Designing a minibinder against a PilZ domain protein

A tyrosine sits on a beta strand of a PilZ domain-containing protein from Alkalimarinus, offering a binder both an aromatic ring and a hydroxyl group. The site around it includes several arginines, a glutamate and a loop rich in isoleucine and proline. Our binder is an 81-residue miniprotein. All structures and binding outcomes here are computed predictions, not measurements.

Target sequence: MDTGSTKKNLRHYTRIRAQLEANVLKNDETLVTVNIANLSRAGMMFACDNAALNAMMPNTTAIIPRKPVQLTVQFTVPVVATQTVMIKALCNIVYTRRLSRDSFQVGLEFDSVENNGYSYIEQYIDAQQQAG

Starting binder: NDDDYDENVFEVDEKDVSEETLKKILKIRKENKKDYKIEIRVRPDGGGKMLFIFIYEFADKSSKDSDDFDDLAMELFDILR

The predicted pose of the binder on its target:
């Protein structure tokens, strides 16, 4: 895999495994609670059951890339010392993937992240890579 | 359960898919055919056509890295938006 590091200096999005509890919001109300299994600067993936998937994507089985379903996801990441920071991100659903009869993966990209959230996500990812 | 029901479906209006975009989809399909079946189905819809793009992972996929599916789906999403 060529990241273009010598001529384009393109960033690739490092992805880490995670176990971060998150609230998925619609209209500022918690729709479901999930555990983020994977996190990058560009987005996340979590698993869910059929009830949660239907709640997030009612009346649809397809992704419409030009008009994606948007969800707000809130979670915390630890920062240095004993501090944690709340991340609030507007996300597009990019894919769903069925793993079994009642188990799905949902892939999300960040559309926007409030405040300095991107920086905190990058810091968390860097810290996890160093510890790992 | 590693069955071939792992499907993601993209739905796009044909008018939003340029010839350049279609060439990219076909290239991605060719590059991933060992592990994934990517089907493009066309359905008439009023005065136009809708494209449905399906991703299926083969049960005997040589790599079980979940990042492979994520990367493939994101790439297709990006070129279709």
């Amino acid at each position: 895999m060529d990241t273009g590091s010598t001529k384009k200096n393109l960033r690739h999005y490092t992805r880490i495994r995670a176990q971060l509890e998150a609230n998925v919001l619609k209209n500022d109300e918690t729709l479901v609670t999930v555990n983020i299994a994977n996190l990058s600067r560009a987005g996340m993936m979590f698993a869910c059951d059929n009830a949660a998937l239907n709640a997030m994507m009612p009346n649809t089985t397809a992704i419409i890339p030009r008009k994606p379903v948007q969800l707000t996801v809130q979670f915390t990441v630890p920062v240095v010392a004993t501090q944690t920071v709340m991340i609030k991100a507007l996300c597009n659903i990019v894919y769903t993937r069925r793993l079994s009869r009642d188990s799905f993966q949902v892939g999300l990209e960040f559309d926007s992240v409030e405040n300095n959230g991107y920086s905190y996500i990058e810091q968390y990812i860097d810290a996890q890579q160093q510890a790992g | 359960n590693d069955d071939d029901y792992d499907e993601n479906v993209f739905e796009v209006d044909e008018k939003d898919v340029s010839e350049e975009t279609l060439k990219k989809i076909l290239k991605i399909r060719k590059e991933n055919k060992k592990d994934y079946k990517i089907e493009i189905r066309v359905r008439p819809d009023g005065g136009g056509k809708m494209l449905f793009i399906f991703i299926y992972e083969f049960a005997d996929k040589s790599s079980k890295d979940s990042d492979d599916f994520d990367d493939l789906a994101m790439e297709l999403f990006d070129i279709l938006r």

At the start, the binder's second helix lies across target V94 and Y95, while binder V9 and E11 form backbone hydrogen bonds with target I63. Each trial adds mutations to the template, meaning the best binder so far.

Trial 1 makes D6W/N8H/F69E/F77R, and binding is predicted to be far looser than the template's. F69 packed against target Y95 and R97, whereas E69 finds no steady partner. R77 gains a salt bridge to target E109 but abandons I63, P65 and P68. Trading these rings for charges plausibly hurts, though polar contacts at binder positions 6 and 8 also disappear.

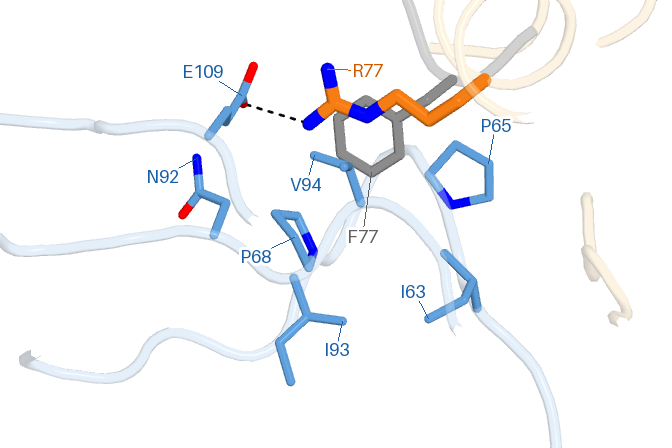
F77R near target I63, P65, V94 and E109, with the old side chain gray, the new one orange and target residues blue. The close-ups each come from a single predicted structure, whose polar contacts are dashed; the text follows the consensus of the predictions, so the two can differ.

In trial 2, the D6Q/N8Q/R81F variant is expected to bind far less avidly than the template. Q8 adds a hydrogen bond to target V94, and F81 rests on target P65 and P68. However, positions 6 and 81 lose their salt bridges to target R97 and E109, which may outweigh those gains.

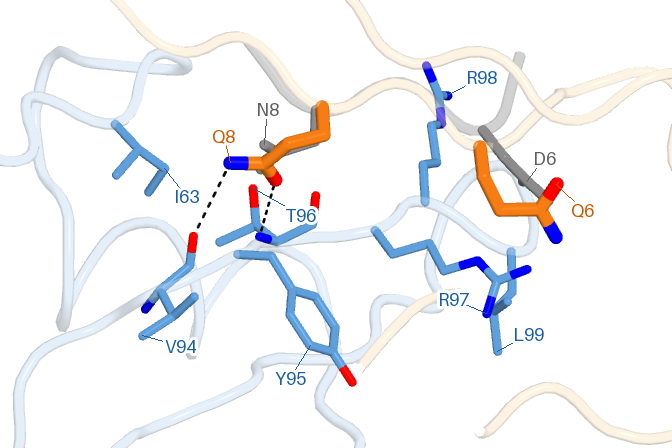
N8Q and D6Q beside target V94, Y95, T96 and R97.

For trial 3, it would seem that E7S/S66E/M74F leaves predicted affinity higher. M74 packed only on target V94, while the broader F74 also covers Y95 and E109. E66 reaches further than serine did, hydrogen bonding to target N38 and Q105 and touching M45, while S7 stays peripheral. Either set of new contacts could contribute, and all three mutations enter the template.

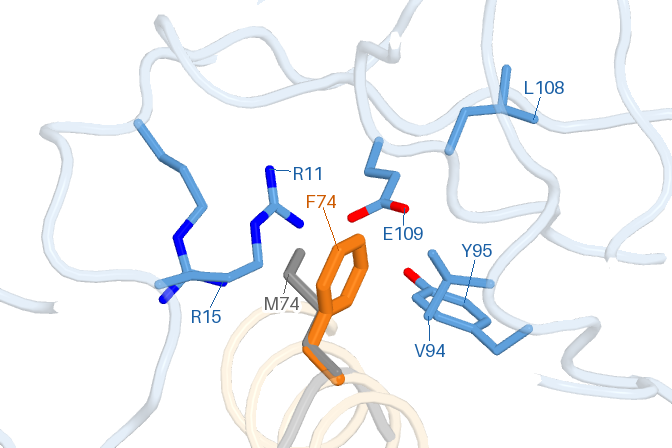
M74F among target V94, Y95, L108 and E109.

In trial 4's Y5S/S7N/E75I/D78I variant, modelled recognition of the target is much poorer. None of the replaced residues had a firm favorable contact, yet the binder shifts, separating its N8 from target Y95 and breaking the salt bridge from its D16 to target R66. The local contacts do not explain the shift.

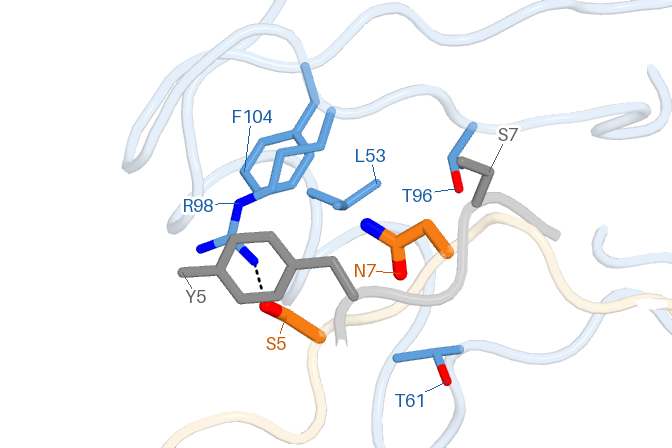
S7N and Y5S near target T61, T96 and R98, with the old binder laid onto the new pose.

Trial 5 makes N8L/V9P/A73M/F77Y, and binding is predicted to be tighter. N8 lay against target Y95 and T96; the nonpolar L8 keeps T96 and settles against T61, A62 and I63. Y77 gives up target P68 but hydrogen bonds to E109. P9 and M73 keep their predecessors' partners. Better loop packing is a reasonable guess at the cause, and all four mutations join the template.

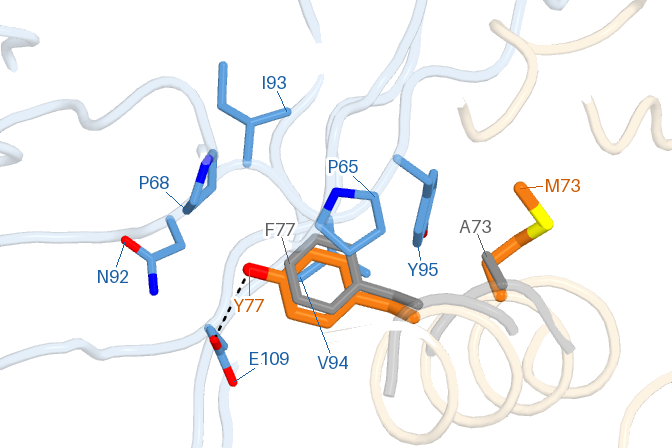
F77Y and A73M against target P65, V94, Y95 and E109.

In trial 6, the Y5M/E11L/D65S variant is expected to bind about as well as the template. L11 keeps the backbone bond to target I63 and adds packing on A62, while S65 gains a hydrogen bond to target R97. The extra contacts bring no evident benefit, so the template stands.

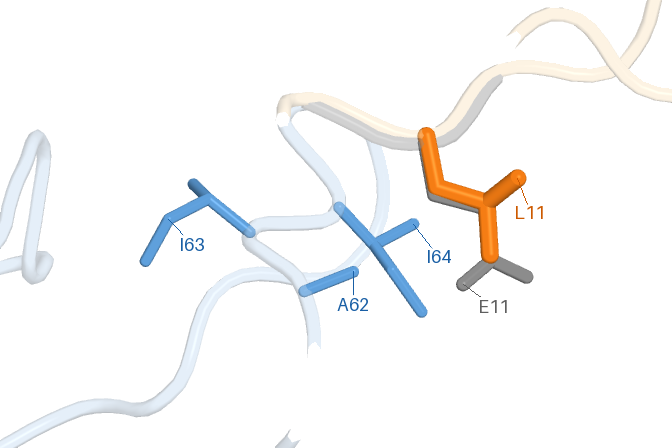
E11L beside target A62, I63 and I64.

Trial 7's D6W/E57S/F74Y/D78N seems to leave predicted affinity where it was. W6 retains a bond to target R98 made through the backbone, and Y74 adds one to the backbone of target L108. S57 swaps a salt bridge with target R97 for a hydrogen bond, but binder D65 takes over the bridge, perhaps compensating.

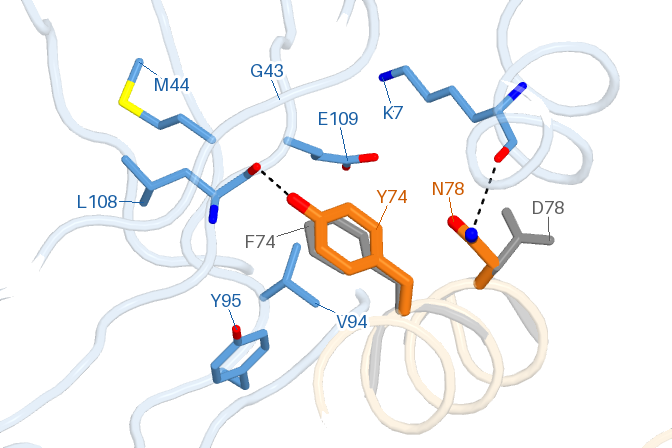
F74Y and D78N near target V94, Y95, L108 and E109.

With D6L/E11P/D16G/R81Y in trial 8, computed recognition is far poorer than in the template. Proline has no backbone amide hydrogen to donate, which may be why position 11 loses its bond to target I63. The binder moves and its P9 lets go of that residue too. The salt bridges to target R66 and E109 also vanish, so the blame may be shared.

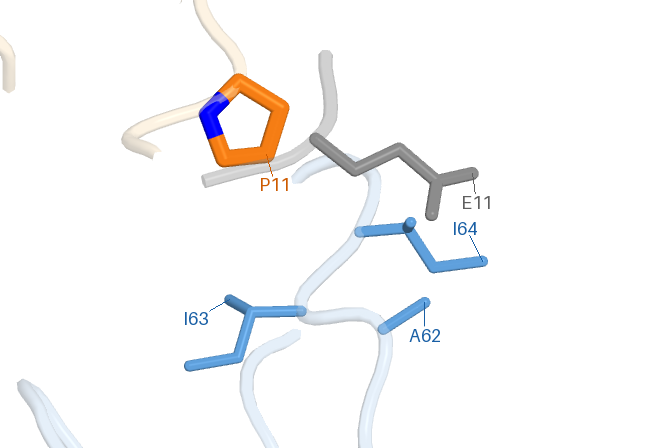
E11P beside target A62, I63 and I64.

Trial 9 makes D6T/I53V/K64I, and predicted binding is on par with the template. T6 loses the backbone bond to target R98, while binder I64 gains one to target R97, possibly an even trade. Position 53 has no steady target contact before or after.

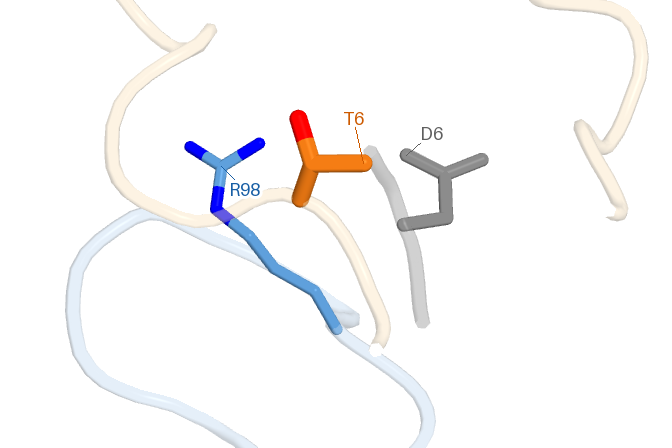
D6T near target R98, with the old binder laid onto the new pose.

In trial 10, the E66V/D70A/D71E/E75F variant is expected to bind about as avidly as the template. Positions 70 and 71 both give up salt bridges to target R15, though A70 still touches target Y95. Binder D67 remains paired with that arginine, and one acidic partner may suffice.

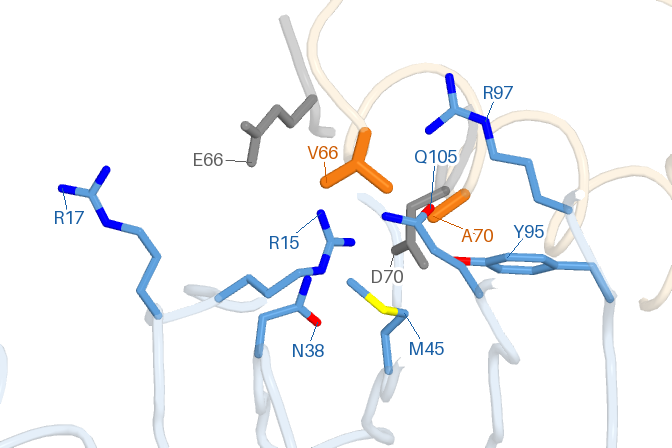
D70A and E66V near target R15, N38, M45 and Y95.

In trial 11, D6E/E11Q/L51Y/F58K appears to leave computed affinity unchanged. Q11 preserves the backbone bond to target I63, E6 only grazes target R98, and binder positions 51 and 58 stay out of the interface.

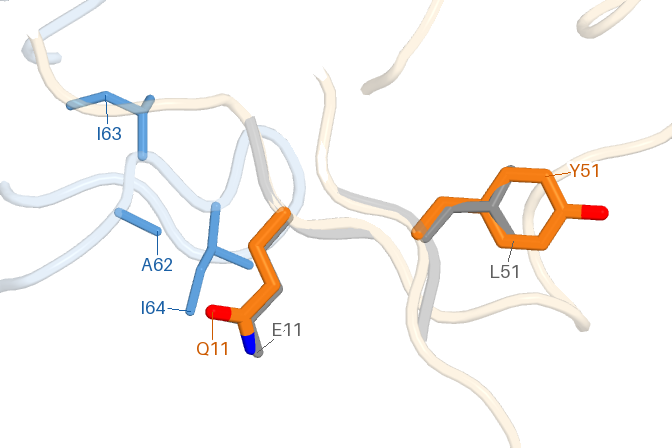
E11Q and L51Y, shown with target A62, I63 and I64.

In trial 12's E75K/Y77F/D78S variant, modelled recognition roughly equals the template's. F77 cannot hydrogen bond to target E109 as tyrosine did, but it still covers I63, P65 and V94 and regains P68. The ring probably matters more than the hydroxyl.

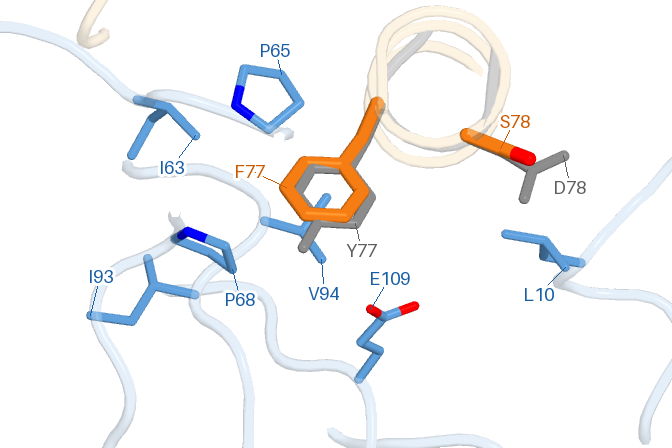
Y77F and D78S near target I63, P65, P68, V94 and E109.

Trial 13 makes P9L/D16R/F69Y/D71G, and binding is predicted to be looser. R16 puts a positive charge beside target R66, where aspartate made a salt bridge, and G71 drops the bridge to target R15. Y69 adds a hydrogen bond to target T96, but binder L8 loses its packing on target T61, I63 and T96. Repulsion and disturbed packing are both plausible causes.

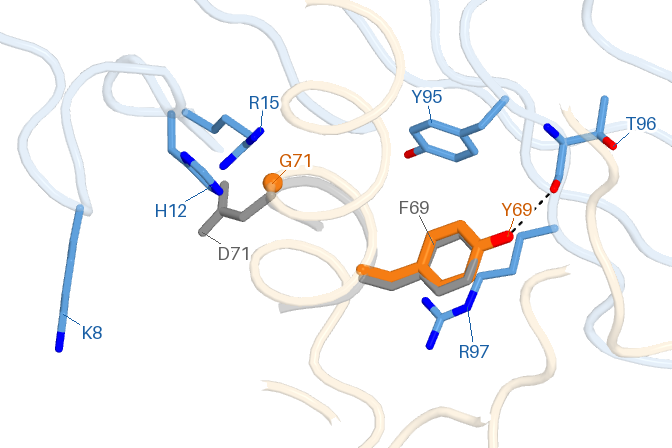
F69Y and D71G near target R15, Y95, T96 and R97.

In trial 14, the D6E/S7A/M73A/F74R variant is expected to bind about as well as the template. The small A73 still reaches target Y95. R74 loses much of the ring's packing but stays on target V94 and hydrogen bonds to the backbone of M44 and L108, suggesting that position 74 need not be aromatic.

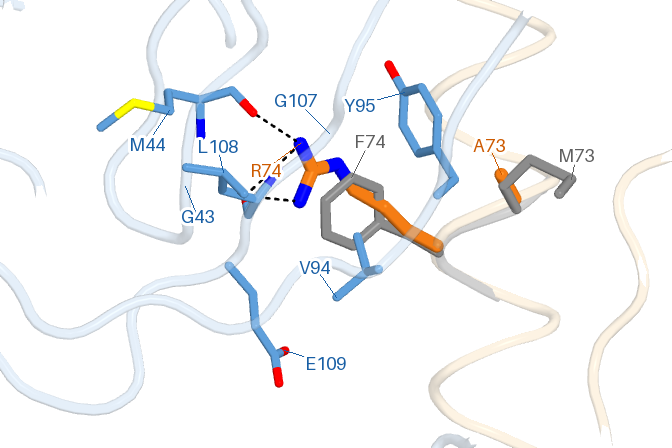
F74R and M73A near target M44, V94, Y95 and L108.

For trial 15, it would seem that D6Q/E11F/F69N/L80M leaves predicted affinity lower. Q6, F11 and M80 all keep the old contacts. N69 holds on to target R97 but no longer packs against Y95, making the missing ring at 69 the leading suspect.

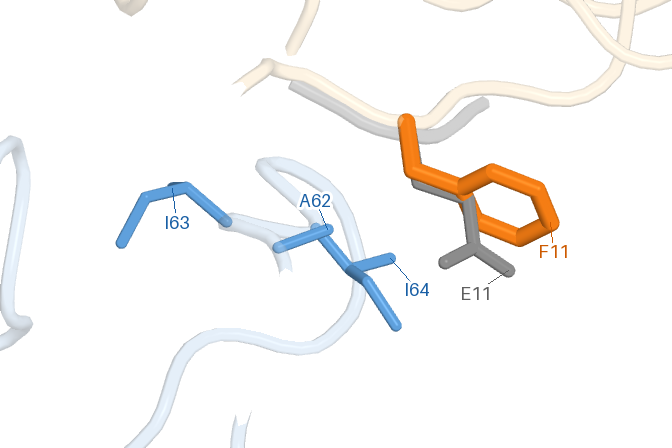
E11F beside target A62, I63 and I64.

With D16W/D67N/D70R/L80E in trial 16, modelled recognition is poorer. The helix loses all its salt bridges to target R15, and R70 brings a like charge close to it. W16 cannot form a salt bridge with target R66; E80 does so instead, but leaves target P65. Charge mismatch probably contributes.

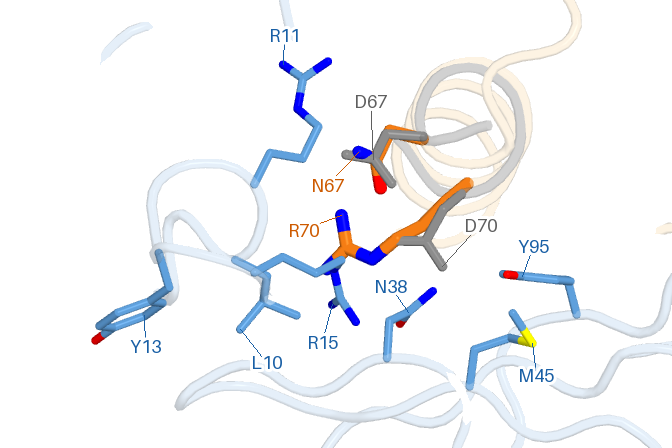
D70R and D67N near target R15, N38 and Y95.

Trial 17 makes E11S/D67S/D71N, and predicted binding is level with the template. S11 loses packing on target I64 but keeps the backbone bond to I63. Positions 67 and 71 release target R15 while binder D70 stays paired, again suggesting that one acid is enough.

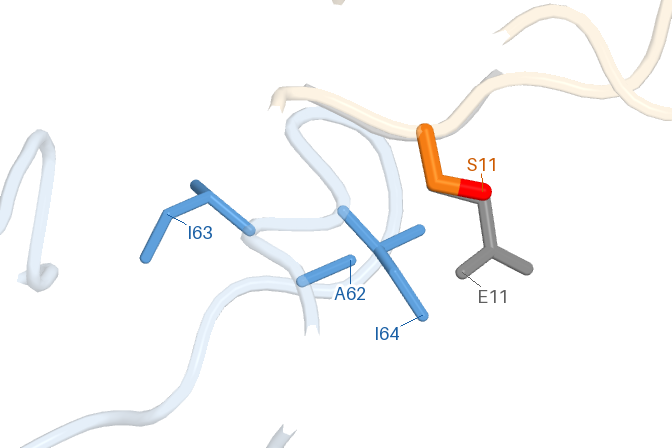
E11S beside target A62, I63 and I64.

In trial 18, the L8Y/E57Y/F69Y/L80R variant is expected to bind far less avidly. In the template, L8 and L80 pack against the target's loop, and E57 and F69 meet target R97. The variant cannot be placed reliably on the target, so there are no new contacts to explain the result.

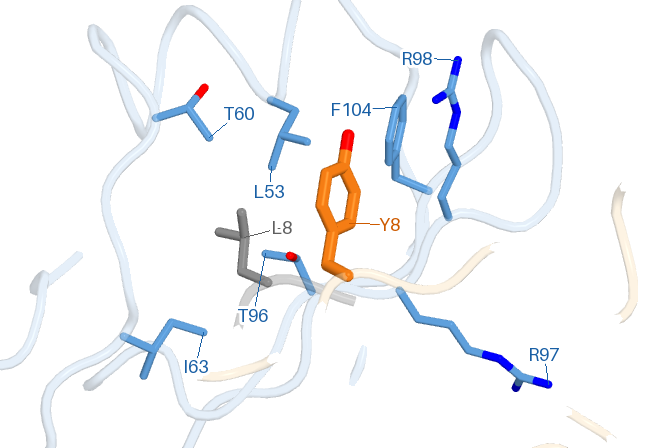
L8Y, shown with target I63, T96, R97 and R98.

Trial 19's P9K/F10Y/F74Y appears to leave computed affinity lower. K9 keeps proline's contacts, and Y10 adds a hydrogen bond to target V94, but binder Y77 comes away from target I63. Since F74Y was tolerated among trial 7's mutations, the cost may lie in a more flexible loop at 9 or the added hydroxyl at 10.

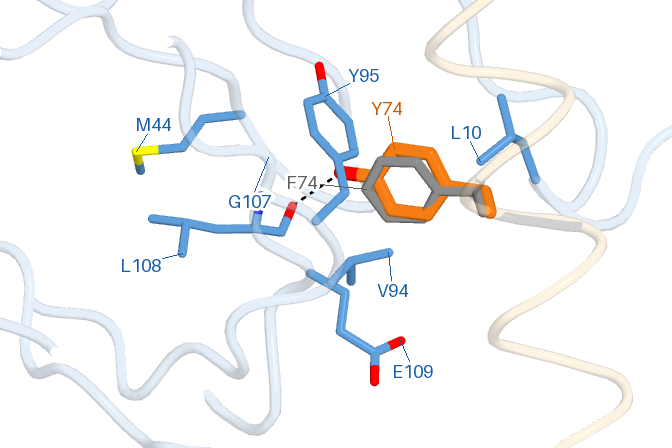
F74Y among target L10, V94, L108 and E109.

The best design overall comes from trial 5. It carries E7S/N8L/V9P/S66E/A73M/M74F/F77Y and is predicted to bind better than the starting binder, with a confidently modelled interface.

Final binder: NDDDYDSLPFEVDEKDVSEETLKKILKIRKENKKDYKIEIRVRPDGGGKMLFIFIYEFADKSSKDEDDFDDLMFELYDILR

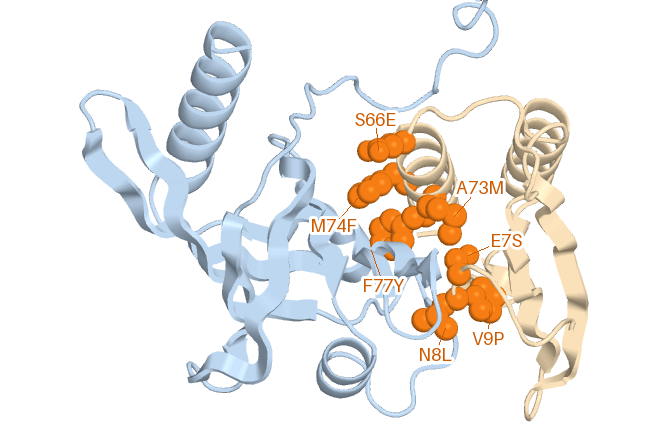
The final complex, with the target pale blue, the binder pale orange and side chains that differ from the start as orange spheres.

The predictions favor a binder that covers target V94, Y95 and the I63 to P65 loop with largely nonpolar side chains. That means phenylalanine at binder positions 10 and 69, leucine at 8 and 80, and phenylalanine or tyrosine at 77. Position 74 suits a large residue, whether aromatic or arginine. Positions 9 and 11 hold target I63 through their backbones: proline fits at 9, while 11 accepts varied side chains, with proline best avoided.

Around this core, the predictions favor complementary charges: aspartate at binder position 16 for target R66, arginine at 81 for target E109, and at least one acid among 67, 70 and 71 for target R15. They disfavor positive charges facing the target's R15 or R66. Every variant that replaces binder D16, F69, L80 or R81 is predicted to bind worse, so these are sensible residues to keep, although none is tested alone.